# Designing a minibinder against a Cytophagaceae flavin reductase

The target was a flavin reductase from Cytophagaceae, or possibly one domain of it.

Target sequence: MKCYTPLDLQAMDRYHRANFVNCLSGFKPATLIVTQDAAGLSNVALFTNIVHLGADPTLIGFINRPKEATPHTLKNIESTGFFTMNHVALNQIEAAHQTSAKYPDGVSEFDHVELNELVRPEFTIPFVDGSPVQLGLKLVDIMPIKHNGTYLVIGELVCAFLDESNVAADGFIDLAEAGSLSTLGLQGYYQPKFVQKLGYARPTA

Starting minibinder: MRRRFDLVRRLLEKAEEQNRDSPEAQKLFEDYKEDPKKVRLRIVRKKGYYIVYLRRREKGGYVELKTRVPRE

This is the structural model for those sequences.
């Protein structure tokens, strides 16, 4: 094993360091976040830094870049108070990845990638058609992270859409069976494989 | 948003009108209006048109109506 220190990281060029460091935080959910502006123009972008914050209330968050450096996602959420999270399926990898490209103001990523908006009467923001798990969220808070100028965006679950056949009697959802993907770093996409489900951990005698 | 609610309403009305001569389709629209949990509505936005889906789950499968509605 090799020990990597902050000095070793600083010795890497910017591209190599970004690739290396983004792998160190581990596998992450592949998630498309859909938002709209006040005029109804939709925005979709891939996010991977998804955070479970609690079951009751059901709070789910994600890390967003500063407003000056990011597309319209944060602005739209601040304006409307709602967004959707959509798990990425195997057949959506290239289109989802392409949503990370910077598109001009007034242009929806949906017009430039092979993803379709899915409008549901149960929620005001569209979902991504073909996503195995679709979440409608109401904005609760936007918390600045002063150390690097990012934001933790916190949403409360309003609705969730998924195939009920993937939901076990105890509430467990096998996302590998549902077809939800994970990411690694800036470039890797993985199809998770179920290994084992364990009961609640208890002290052993 | 009120604009999203108006869009869903208008698209559903246009889809119902396009299917006015189909008793099977009219039953799905009636079931949806009676109980939106009985018949699931979803709308996919395409280039140039919307696809309006009504689906009722049944024993051994489902009944689904697909209607193309032009975008204006």
């Amino acid at each position: 094993m090799k020990c990597y220190t902050p000095l070793d990281l600083q010795a890497m060029d910017r591209y190599h360091r970004a690739n290396f460091v983004n792998c160190l935080s581990g596998f992450k959910p592949a998630t498309l976040i859909v938002t709209q502006d006040a005029a109804g123009l939709s925005n979709v972008a891939l996010f991977t830094n998804i955070v479970h914050l609690g079951a009751d209330p059901t709070l789910i968050g994600f890390i967003n870049r500063p407003k000056e450096a990011t597309p319209h996602t944060l602005k739209n959420i601040e304006s409307t108070g709602f967004f959707t999270m959509n798990h990425v399926a195997l057949n959506q990898i290239e289109a989802a990845h392409q949503t990370s490209a910077k598109y001009p103001d007034g242009v929806s990523e949906f017009d430039h990638v092979e993803l379709n908006e899915l409008v549901r009467p149960e929620f005001t923001i569209p979902f991504v058609d073909g996503s195995p798990v679709q979440l409608g969220l109401k904005l609760v808070d936007i918390m600045p992270i002063k150390h690097n100028g990012t934001y933790l965006v916190i949403g409360e679950l309003v609705c969730a859409f998924l195939d009920e056949s993937n939901v076990a009697a105890d509430g467990f959802i096998d996302l590998a069976e549902a077809g939800s993907l994970s990411t690694l770093g800036l470039q890797g996409y993985y199809q998770p494989k179920f290994v084992q489900k364990l009961g609640y951990a208890r002290p052993t005698a | 948003m009120r604009r999203r609610f108006d869009l869903v309403r208008r698209l559903l009305e246009k889809a119902e009108e396009q299917n006015r001569d189909s008793p099977e389709a009219q039953k799905l629209f009636e079931d949806y209006k009676e109980d939106p949990k009985k018949v699931r509505l979803r709308i996919v936005r395409k280039k140039g048109y919307y696809i309006v889906y009504l689906r009722r789950r049944e024993k051994g499968g489902y009944v689904e109506l697909k209607t193309r509605v032009p975008r204006e």

Every structure and outcome here was computed rather than measured, with effects on binding inferred from models of the complex.

## 1. K46D

We began with K46D, and the modelled interface deteriorated sharply. In the starting design, our initial baseline, Lys46 sat on the binder's first strand and rested against Asn116 in a target loop. With aspartate there, the binder could no longer be placed reliably, so we had no new contacts to inspect. The swap both shortened the side chain and reversed its charge, and either might have mattered. Lys46 stayed.

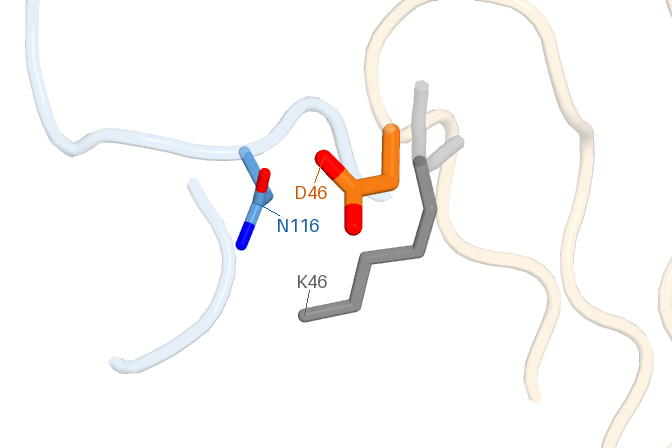
K46D beside target Asn116, with the old side chain in gray, the new one in orange and target residues in blue. The close-ups each come from a single predicted structure, whose polar contacts are dashed; the text goes by what most predictions agree on, which may be fewer bonds.

## 2. V44I/R45N

Next came a pair on the same strand, V44I/R45N, and computed binding went down. At binder position 44, valine had touched the target's Asp129, and the larger isoleucine reached Asn116 as well.

Now consider its neighbor. Binder Arg45 had met the target's Glu117 through a hydrogen bond between their backbones, side-chain packing and a salt bridge. Asparagine preserved the backbone pairing and added a side-chain hydrogen bond, but gave up the packing and the salt bridge. Binder Arg4 also lost its hydrogen bond to the backbone of target Thr124. Removing the positive charge was a plausible cause, though the swaps came together. Neither was kept.

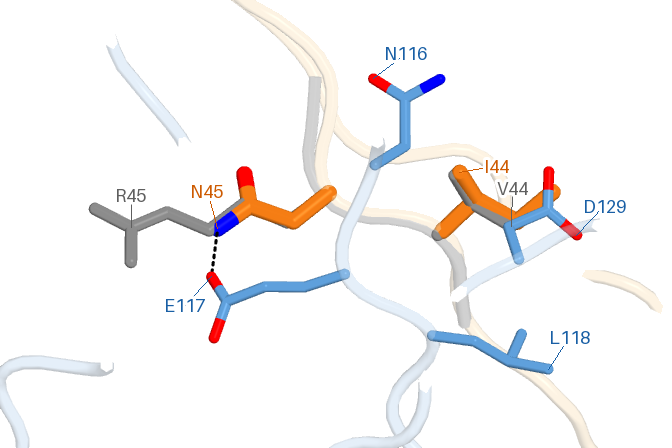
V44I/R45N with target Asn116, Glu117, Leu118 and Asp129.

## 3. M1A/L41M

The M1A/L41M variant was a poorer predicted binder than the baseline. Met1, at the binder's N terminus, had used its backbone to hydrogen-bond with target Thr124, whereas alanine only grazed that residue. On the first strand, binder Leu41 had leaned on target Pro121, and methionine did likewise. The weakened terminal contact might have been responsible, or a flexible methionine might have fitted the proline ring less well than a branched leucine. This variant could not separate the two, and the baseline stood.

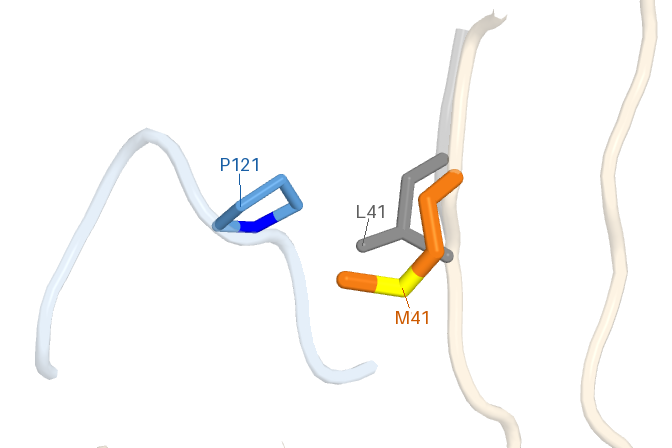
L41M next to target Pro121.

## 4. I43V

With I43V, predicted affinity decreased steeply. Binder Ile43 lay in the middle of the first strand, its backbone hydrogen-bonded to that of target Val119, as in a shared beta sheet. The valine variant yielded no trustworthy binding arrangement.

Why should one methylene group matter so much? Valine has the same backbone and is comfortable in strands, so the original hydrogen bonding did not explain it. Perhaps isoleucine's extra bulk helped hold the strand in position. We retained Ile43.

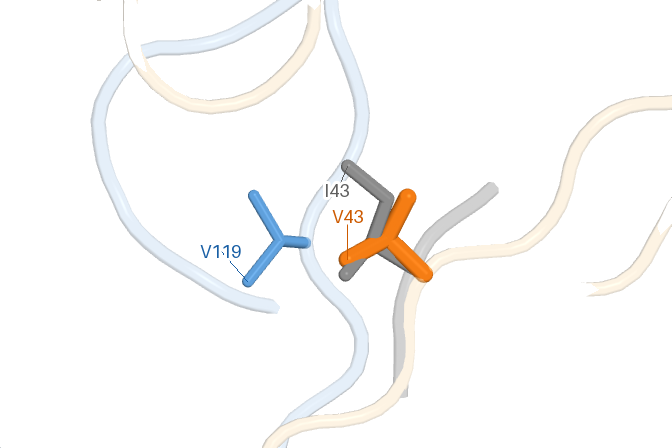
I43V alongside target Val119.

## 5. R45K/Y53S

Then came R45K/Y53S, and the modelled interface improved. At binder position 45, lysine did everything arginine had done with target Glu117: it paired backbones, lay against the side chain and formed the salt bridge. Position 53, on the binder's second strand, had no consistent contact with the target as either tyrosine or serine. Elsewhere, binder Arg42 now sat near target Arg120, bringing positive charges together.

Those contacts offered no clear reason for the gain, and neither swap could claim it alone. Both went into the new baseline.

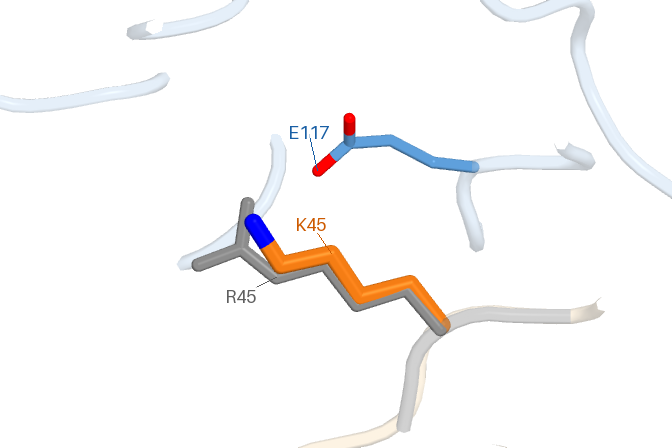
R45K facing target Glu117.

## 6. Y32W

Moving to the binder's second helix, we had Y32W, for which computed binding went down. Tyr32 had just brushed target Pro121. Tryptophan, despite its larger ring system, made no lasting contact with the target, while binder Val8 settled against that proline. This suggested a small rearrangement around Pro121, although so light a lost contact hardly accounted for the result. Tyr32 remained.

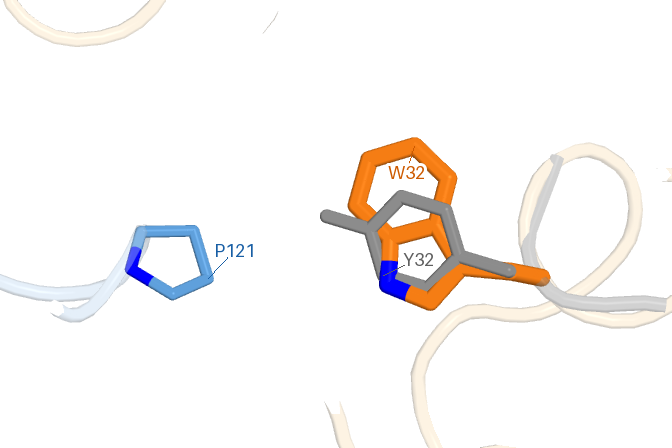
Y32W near target Pro121.

## 7. M1A

With M1A on its own, predicted affinity was essentially unchanged. In this baseline, binder Met1 lay against target Thr124, and the small alanine again made only glancing contact. Apparently the methionine side chain contributed little.

Think back to M1A/L41M. This result made L41M the likelier culprit there, though the baseline and Met1's contact had both changed in between. With nothing gained, we kept methionine.

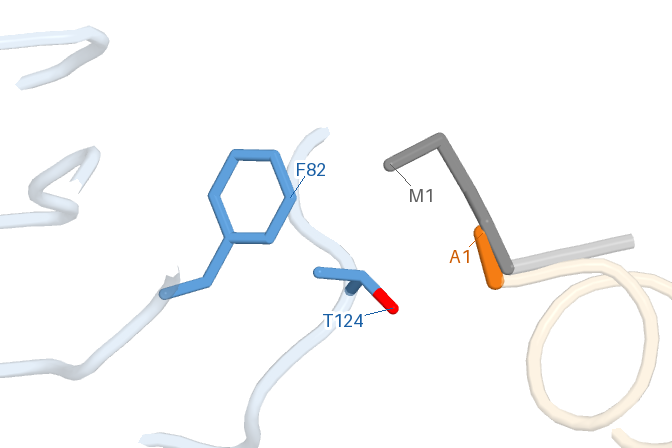
M1A with target Phe82 and Thr124.

## 8. Y32L

The Y32L variant came out as a poorer predicted binder. Leucine in the binder's second helix lost tyrosine's faint touch on target Pro121, and binder Val8 again moved against the proline. This time the first strand was affected too: binder Leu41 came away from target Pro121, and binder Val44 from target Asp129.

So a larger aromatic and a smaller aliphatic residue had both fallen short. One reading was that tyrosine's particular shape, or its hydroxyl, helped organize the binder's contact surface. The baseline was unchanged.

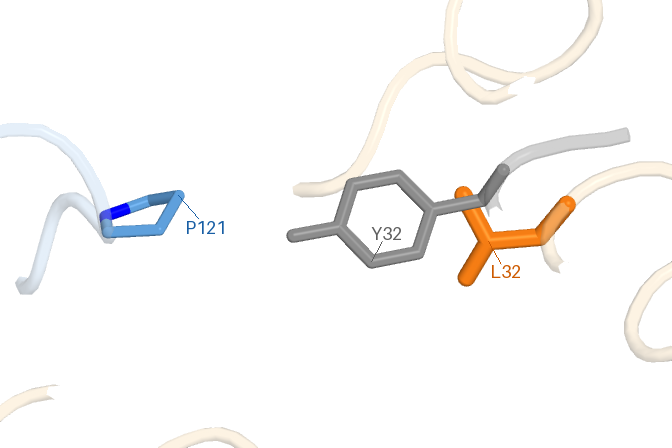
Y32L near target Pro121.

## 9. R4H

On the first helix, the swap was R4H, and predicted affinity increased substantially. Binder Arg4 had hydrogen-bonded to target Gln36 and to the backbone of Thr124, while resting on Val119 and Thr124. Histidine stayed against Thr124 but took different hydrogen-bond partners, the backbones of target Arg120 and Phe123.

Notice that both belong to the same target loop. Histidine's compact, rigid ring can donate and accept hydrogen bonds, and it probably matched that loop better than a long, flexible arginine. Because this was a lone swap, the gain belonged to His4, which joined the baseline.

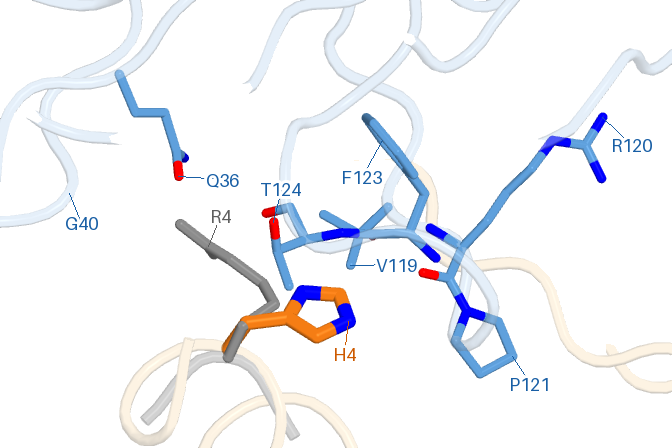
R4H among target Gln36, Gly40, Val119, Arg120, Pro121, Phe123 and Thr124.

## 10. K45L

Back on the first strand, K45L made the modelled interface deteriorate badly. Leucine retained lysine's backbone pairing and packing with target Glu117, but an uncharged side chain could not form the salt bridge. Binder Arg3 gained a hydrogen bond to the backbone of target Ala38, and binder His4 gained contact with target Phe123, without making up the difference.

Together with the earlier asparagine variant, this pointed to a need for positive charge opposite Glu117. We held on to Lys45.

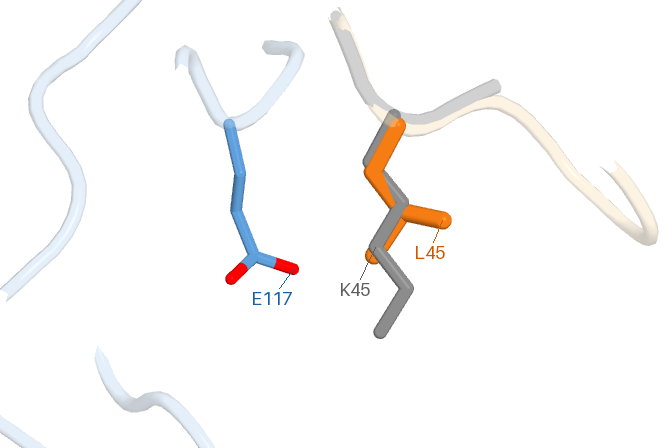
K45L facing target Glu117.

## 11. M1L/R3S

For M1L/R3S, computed binding went down. Leucine at binder position 1 only skimmed target Thr124, where methionine had made fuller contact. In the first helix, binder Arg3 had lain against target Ala39 and hydrogen-bonded to its backbone. Serine, with far less reach, kept no regular contact, although binder His4 picked up packing with target Phe123.

Since alanine had been tolerated at position 1, losing Arg3 seemed the likelier cause, but that swap was never tested alone. Both were set aside.

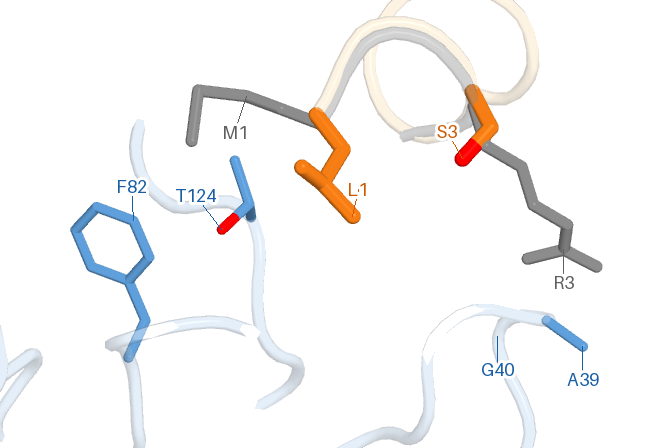
M1L/R3S with target Ala39, Gly40, Phe82 and Thr124.

## 12. H4N/K45R

The H4N/K45R variant was a much poorer predicted binder. Asparagine at binder position 4 still touched target Thr124, but histidine's hydrogen bonds to the Arg120 and Phe123 backbones gave way to a backbone-to-backbone bond with target Pro121. The neighborhood shifted as well: binder Met1 and Arg3 lost their packing with target Thr124 and Ala39, respectively, and binder Val8 met Pro121.

At binder position 45, arginine preserved all of lysine's interactions with target Glu117. That cast suspicion on H4N, without clearing K45R. Neither was carried forward.

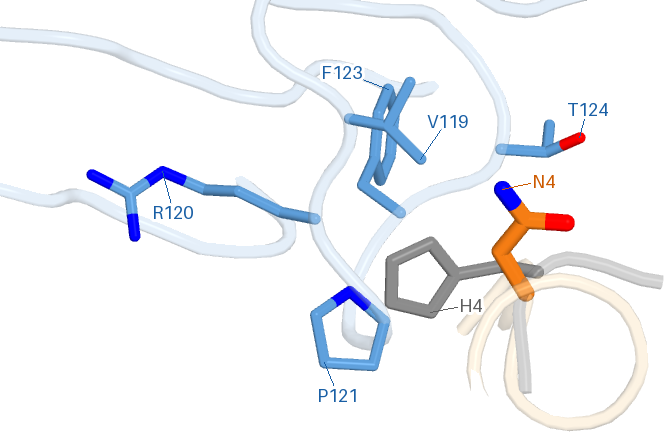
H4N, with the old binder laid onto the new pose, beside target Val119, Arg120, Pro121, Phe123 and Thr124.

## 13. E64D

After E64D, computed binding stayed about level. This position, on the binder's third strand, made no persistent contact with the target as either glutamate or aspartate. Shortening a side chain away from the interface while preserving its charge would be expected to matter little. Glu64 stayed in the baseline.

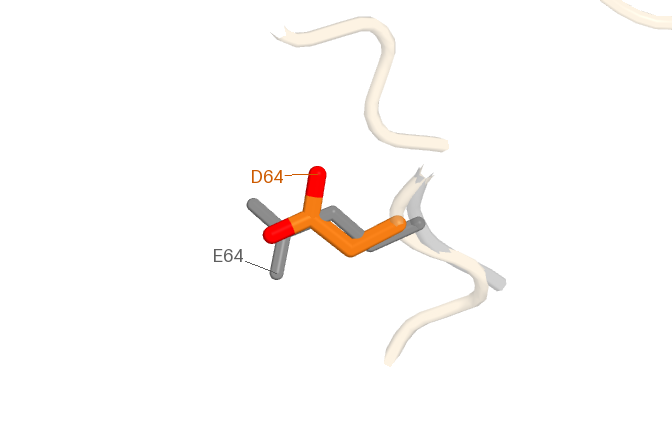
E64D, with no target residue close enough to be drawn.

## 14. R42E

With the charge reversal R42E, predicted affinity increased. On the first strand, binder Arg42 had rested on target Leu118 and formed a salt bridge with Asp129, but it also sat near the target's positive Arg120. Glutamate kept the Leu118 contact and gave up the Asp129 bridge, instead lying against Arg120 and forming a salt bridge with it.

Turning a likely repulsion into an attraction seemed to be worth that trade, even though binder Arg40 now came close to Arg120. The lesson was to consider every charge around a position, including when it already has a salt bridge. Glu42 entered the baseline.

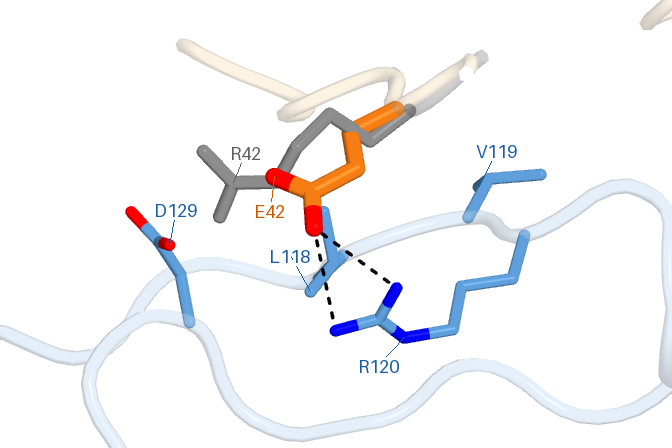
R42E with target Leu118, Val119, Arg120 and Asp129.

## 15. V8I/E64T

The V8I/E64T pair left the modelled interface neither appreciably better nor worse. In the binder's first helix, Val8 had only fleetingly met target Val119 and Pro121, and isoleucine fitted against both. Threonine at binder position 64, like glutamate, remained out of steady contact. Added hydrophobic contact thus brought no evident benefit in this combination, and neither swap was adopted.

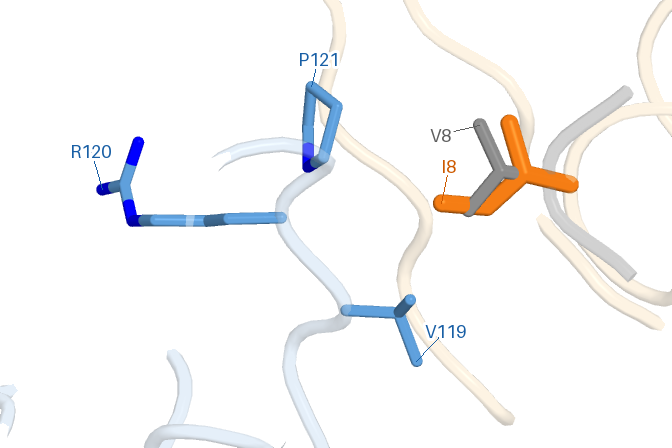
V8I near target Val119, Arg120 and Pro121.

## What the predictions favor

The best design overall carried R4H/R42E/R45K/Y53S. It was a far better predicted binder than the starting design, with a confidently modelled interface.

Final sequence: MRRHFDLVRRLLEKAEEQNRDSPEAQKLFEDYKEDPKKVRLEIVKKKGYYIVSLRRREKGGYVELKTRVPRE

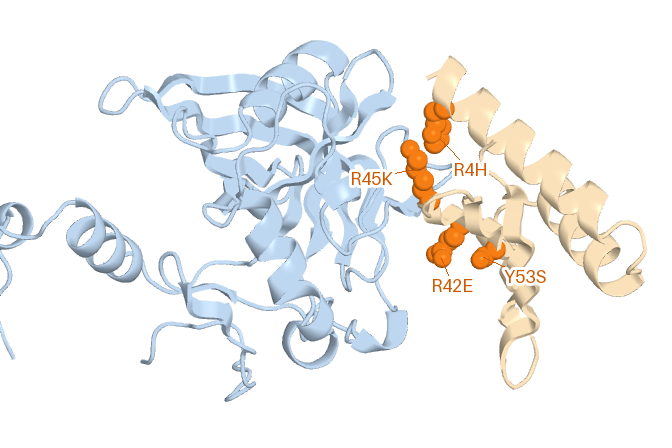
The whole final complex, with the target in pale blue, the binder in pale orange and side chains that differ from the start as orange spheres.

So what did this target want? The predictions favored a binder strand paired with the target's own, through Ile43 opposite target Val119 and Lys45 opposite target Glu117. Along it, they favored a positive side chain at binder position 45 and a negative one at 42, facing target Arg120. Binder Leu41 against target Pro121 and binder Lys46 against target Asn116 flanked this core.

Beside the strand, they favored histidine at binder position 4, hydrogen-bonded to the backbone of target Arg120 and resting on Thr124, and probably arginine at position 3, reaching target Ala39. Tyr32 was worth preserving despite its slight contact. The final model also had salt bridges from binder Arg40 and Arg57 to target Glu122 and Glu164, respectively, but no swap tested them.

Binder positions 1, 8 and 64 appeared tolerant of the modest changes tried. The predictions argued most strongly against shortening Ile43, placing aspartate at 46, removing the positive charge at 45 and, less certainly, giving up His4.